The target is a bacterial rhodanese domain-containing protein: MKKLVMIFMGLLLLCGSVQAGDYRYVAPEEMKQWLETNKEMIMVDIQPAKDFALHHFKGSVETNAFPVETEEQRQSLDKGVAAYKEKARDVVVVCPRGGGGAKRCYDYLKSQGVPEERLYILTGGIDKWPYADMVRPGN

The starting binder is a nanobody (VHH): QLQLVESGGGLVQAGGSMRLSCAASGTIIDYLLGWHRQAPGKQRELVAKIYGDDPNYDDSVKGRFTISRDNTKNTVYLQMNSLKVEDTAVYYCAAVGTSTPVKLYWGQGTQVTVSS

The site includes a helical stretch of the target carrying Ala49, Lys50, Asp51, Ala53 and Leu54, the loop residue His55, and a second segment between Asp127 and Gly138. It mixes charged side chains with exposed nonpolar ones, and the nanobody meets it with both its CDR loops and its framework. Residues are numbered sequentially along each chain, not by an antibody scheme. All structures and outcomes here are computed predictions, untested by experiment.

## Mutant 1: Leu104Ile

Problem: What does Leu104Ile do in the binder's CDR3?

Solution: The mutant is a far poorer predicted binder than the start. Leu104 only grazes target Ala53, Leu54, Pro137 and Gly138, yet with isoleucine no reliable complex emerges. Branching nearer the backbone may disturb the loop, but such light contacts do not explain so large a loss.

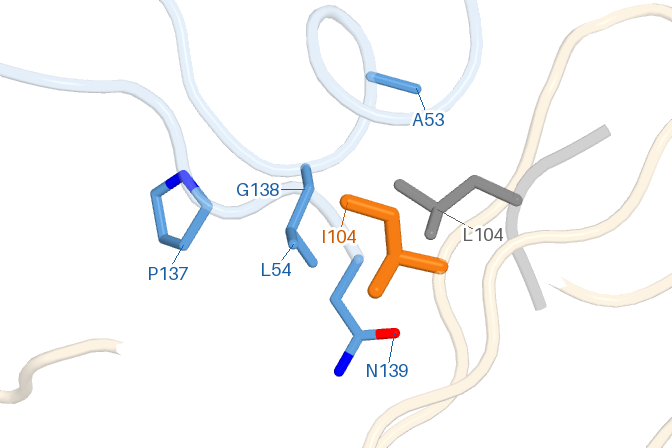
Leu104Ile near target Ala53, Leu54, Pro137 and Gly138, with the old side chain gray, the new one orange and target residues blue. The close-ups each come from a single predicted structure, whose polar contacts are dashed; a bond that most other predictions lack is treated as absent in the text.

## Mutant 2: Gly34Met

Problem: How does Gly34Met, in CDR1, fare?

Solution: It comes out far behind in the prediction. Gly34 has no consistent target contact, and methionine leaves the binder's placement uncertain. A long side chain probably lacks room here, close to target Leu54.

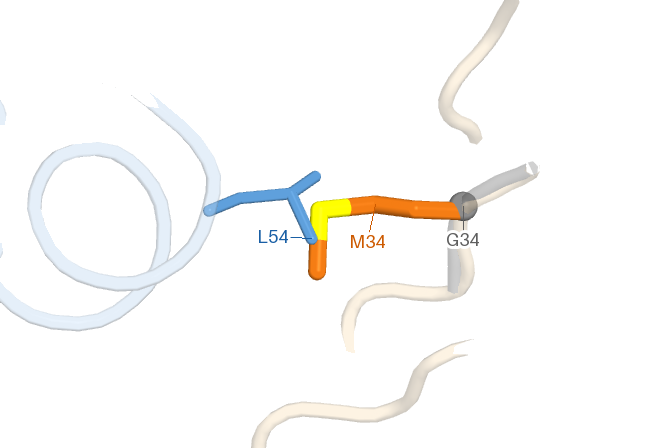
Gly34Met, overlaid on the earlier pose, beside target Leu54.

## Mutant 3: Asp30Arg

Problem: Asp30Arg reverses a charge in CDR1. What follows?

Solution: The result is a poorer predicted binder. Asp30 makes a backbone hydrogen bond to target Lys50, whereas the mutant cannot be placed with confidence. Arginine could in principle keep a backbone bond, so repulsion from the lysine is a plausible cause.

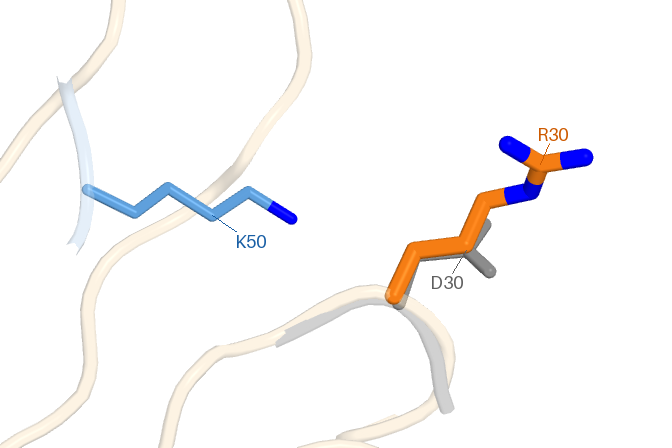
Asp30Arg, superimposed on the earlier pose, with target Lys50.

## Mutant 4: Leu32Glu

Problem: What is the effect of Leu32Glu in CDR1?

Solution: Predicted binding is much poorer, and the start remains the best design so far. Leu32 rests against target Lys50, Asp51 and Leu54; glutamate yields no dependable binding arrangement. It likely spoils a close nonpolar fit and brings negative charge toward Asp51.

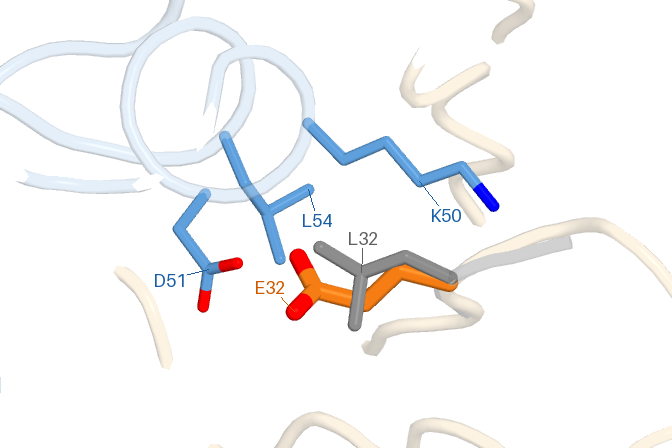
Leu32Glu, laid over the earlier pose, with target Lys50, Asp51 and Leu54.

## Mutant 5: Tyr51Glu

Problem: How does the binder respond to Tyr51Glu in CDR2?

Solution: It comes out ahead in the prediction, and Glu51 is carried forward. Tyrosine lies against target Lys50, while glutamate forms a salt bridge with it, apparently outweighing the like charge of nearby target Asp51. Elsewhere, binder His36 gains contact with target Pro137, and binder Gln43 hydrogen-bonds to the backbone of target Asp133 and Val135.

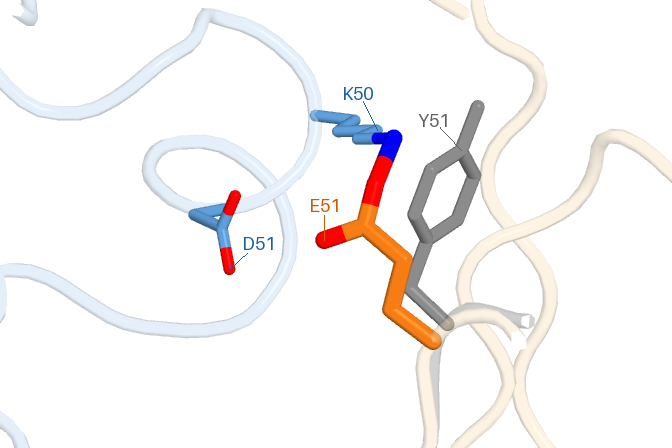
Tyr51Glu with target Lys50 and Asp51.

## Mutant 6: Asp58Glu

Problem: Asp58Glu lengthens a CDR2 side chain by one carbon. Does it matter?

Solution: The mutant is a better predicted binder and becomes the best design so far. Asp58 just brushes target Pro130 and Ala132, whereas Glu58 packs against Ala132. Since the charge is unchanged, the extra reach is the likely benefit.

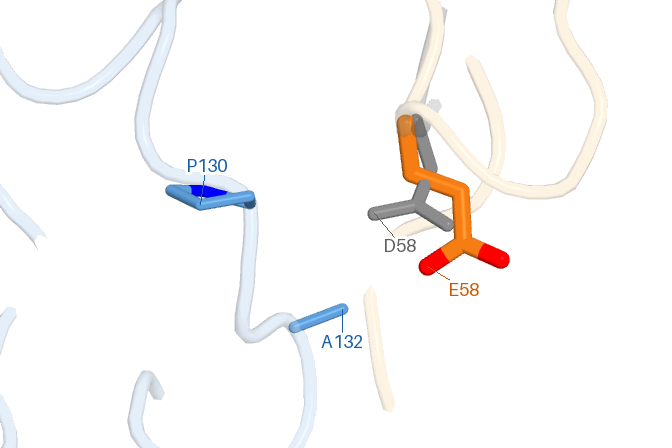
Asp58Glu with target Pro130 and Ala132.

## Mutant 7: Leu32Phe

Problem: What happens when Leu32Phe puts an aromatic ring in CDR1?

Solution: The design falls far behind in the prediction. Leucine's packing against target Lys50, Asp51 and Leu54 gives way to an uncertain complex. Phenylalanine is also hydrophobic, which suggests that size and shape matter here.

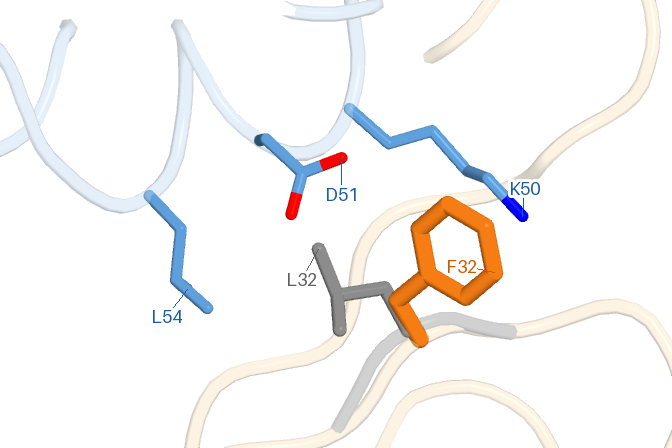
Leu32Phe, overlaid on the earlier pose, with target Lys50, Asp51 and Leu54.

## Mutant 8: Lys49Ala

Problem: How does Lys49Ala, in CDR2, compare with the best design so far?

Solution: It is a much poorer predicted binder. Binder Lys49 forms salt bridges with target Asp51 and Asp127, hydrogen-bonds to His55 and lies along Leu54, linking both segments of the site. Alanine has neither the charge nor the length for this, which probably explains why no convincing complex appears.

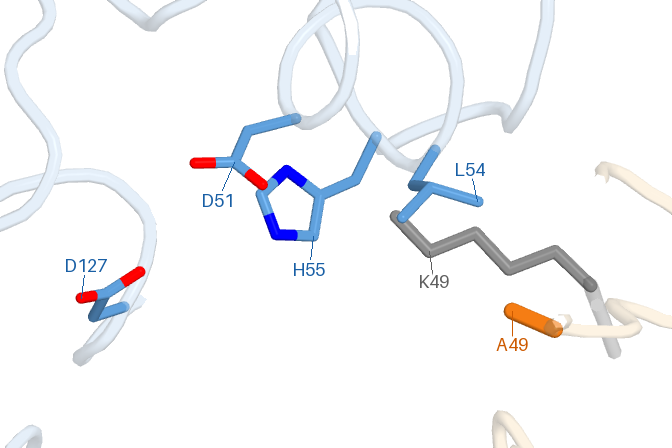
Lys49Ala with target Asp51, Leu54, His55 and Asp127.

## Mutant 9: Val96Trp

Problem: What comes of Val96Trp in CDR3?

Solution: The prediction puts it far behind. Val96 sits against target Lys50 and Ala53, and with tryptophan the binder finds no clear position. The double ring is probably too bulky for the space beside the helix.

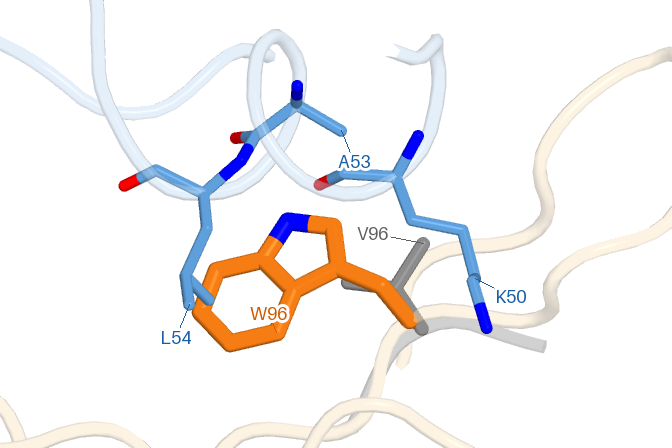
Val96Trp, superimposed on the earlier pose, with target Lys50, Ala53 and Leu54.

## Mutant 10: Gly97Asp

Problem: Gly97Asp adds an acid to CDR3. With what result?

Solution: This mutant is a poorer predicted binder. Gly97 lightly touches target Lys50, but aspartate makes no lasting target contact, so no salt bridge is gained. Target Leu54 gains packing from binder Val96 and loses it from binder Leu46. Removing glycine's flexibility may shift how the binder sits.

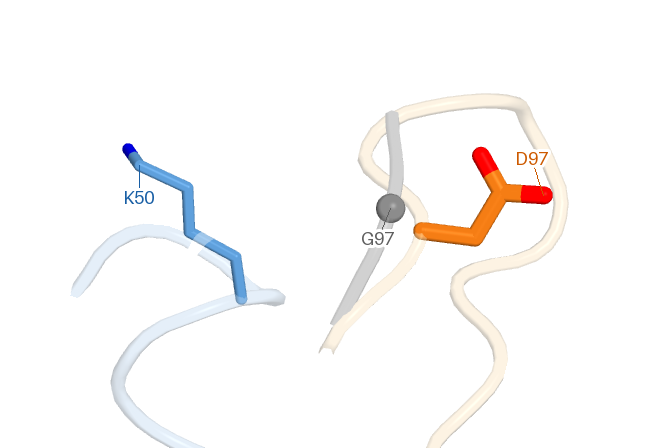
Gly97Asp with target Lys50.

## Mutant 11: Pro55Thr

Problem: What does Pro55Thr change in CDR2?

Solution: It gives a better predicted binder and is kept. Neither residue holds a contact with the target, but neighbouring binder Asn56 gains a hydrogen bond to the backbone of target Asp127. Replacing the rigid proline may let the loop settle into that bond.

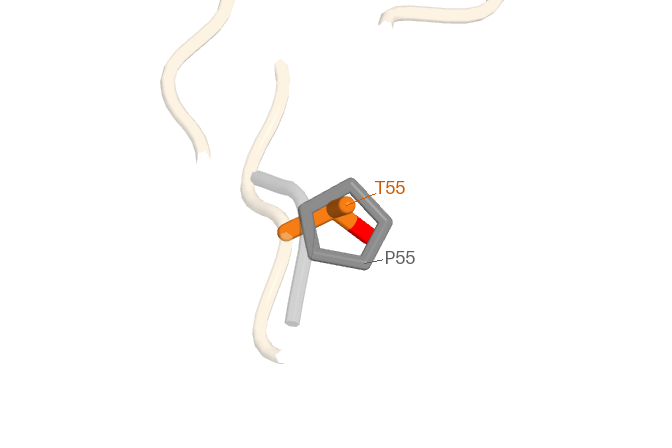
Pro55Thr, with no target residue near enough to draw.

## Mutant 12: Val102Pro

Problem: Where does Val102Pro, in CDR3, leave the design?

Solution: It comes out about level in the prediction, so Val102 stays. Valine contacts target Ala49; proline contacts both Ala49 and Lys50, and binder Val96 gains packing against target Leu54. The compact ring seems tolerated, though the added contacts bring no clear advantage.

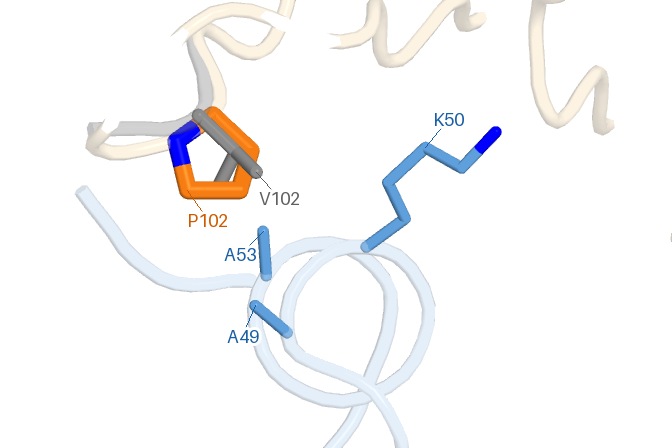
Val102Pro with target Ala49, Lys50 and Ala53.

## Mutant 13: Leu32His

Problem: How does Leu32His fare in CDR1?

Solution: It is a far poorer predicted binder. Where leucine fits against target Lys50, Asp51 and Leu54, histidine gives no trustworthy arrangement. Taken with glutamate and phenylalanine, this suggests a need for both leucine's nonpolar character and its branched shape.

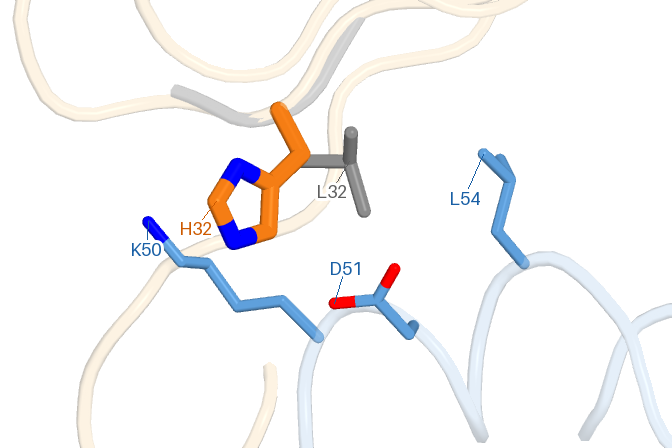
Leu32His, laid over the earlier pose, with target Lys50, Asp51 and Leu54.

## Mutant 14: Lys49Trp

Problem: What follows from Lys49Trp in CDR2?

Solution: The mutant lands far behind in the prediction. Lysine engages target Asp51, Leu54, His55 and Asp127, while tryptophan leaves the complex poorly defined. With small and large neutral replacements faring alike, the likely requirement is a positive charge on a slender chain.

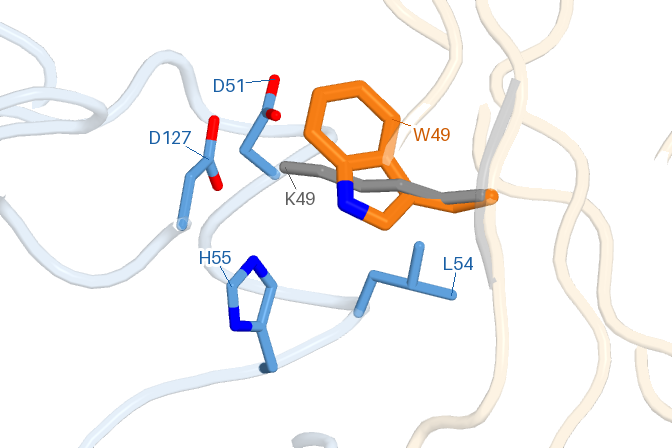
Lys49Trp, overlaid on the earlier pose, with target Asp51, Leu54, His55 and Asp127.

## Mutant 15: Val102Tyr

Problem: What is the effect of Val102Tyr in CDR3?

Solution: It makes a much poorer predicted binder, and valine is retained. Like proline, tyrosine keeps the contact with target Ala49 and adds Lys50. Binder His36 and Val96 also gain packing against target Pro137 and Leu54, respectively. These contacts do not account for the loss, although the large ring may strain the loop.

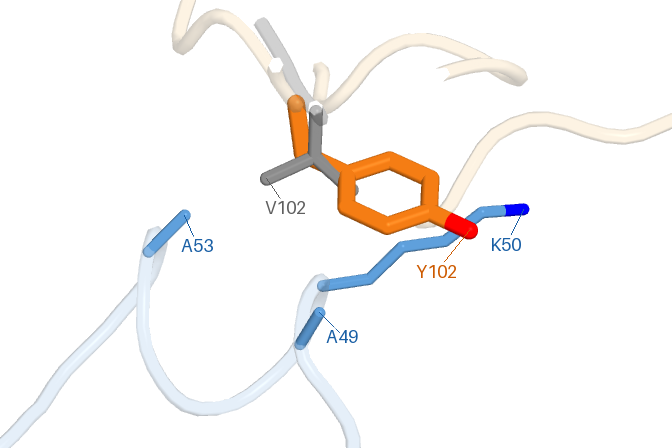
Val102Tyr with target Ala49, Lys50 and Ala53.

## The design and its interface

The best design overall carries Tyr51Glu+Pro55Thr+Asp58Glu: QLQLVESGGGLVQAGGSMRLSCAASGTIIDYLLGWHRQAPGKQRELVAKIEGDDTNYEDSVKGRFTISRDNTKNTVYLQMNSLKVEDTAVYYCAAVGTSTPVKLYWGQGTQVTVSS

It is a far better predicted binder than the start, and its interface is modelled with moderate confidence.

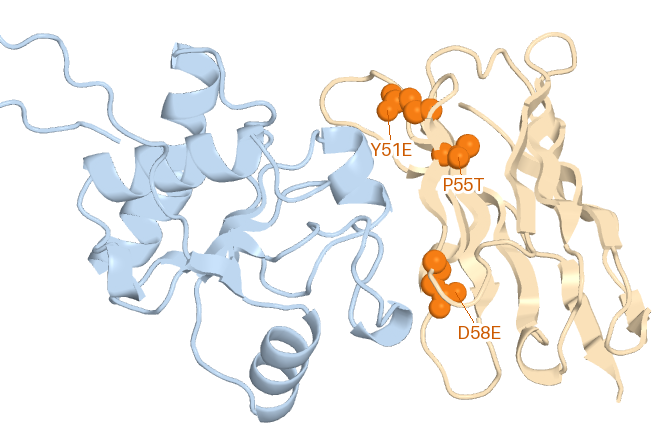
The final complex, with the target pale blue, the binder pale orange and the side chains of Tyr51Glu+Pro55Thr+Asp58Glu as orange spheres.

The predictions favor matched charges around a closely fitted nonpolar patch. Binder Lys49 pairs with target Asp51 and Asp127, and binder Glu51 with target Lys50. Facing the target helix, the binder does best with Leu32, Val96 and Leu104, glycine at 34 and 97, and a compact residue at 102.

Along the second segment, the predictions favor binder Glu58, which reaches target Ala132, and Thr55, which appears to help binder Asn56 bond to target Asp127. Framework residues His36, Gln43, Glu45, Leu46, Asp59 and Trp106 also contact the target, though no substitution tests them.

The changes to avoid in the binder are removing the charge at 49, putting a ring or an acid at 32, introducing arginine at 30 or aspartate at 97, exchanging Leu104 for isoleucine, and adding bulk at 34, 96 or 102.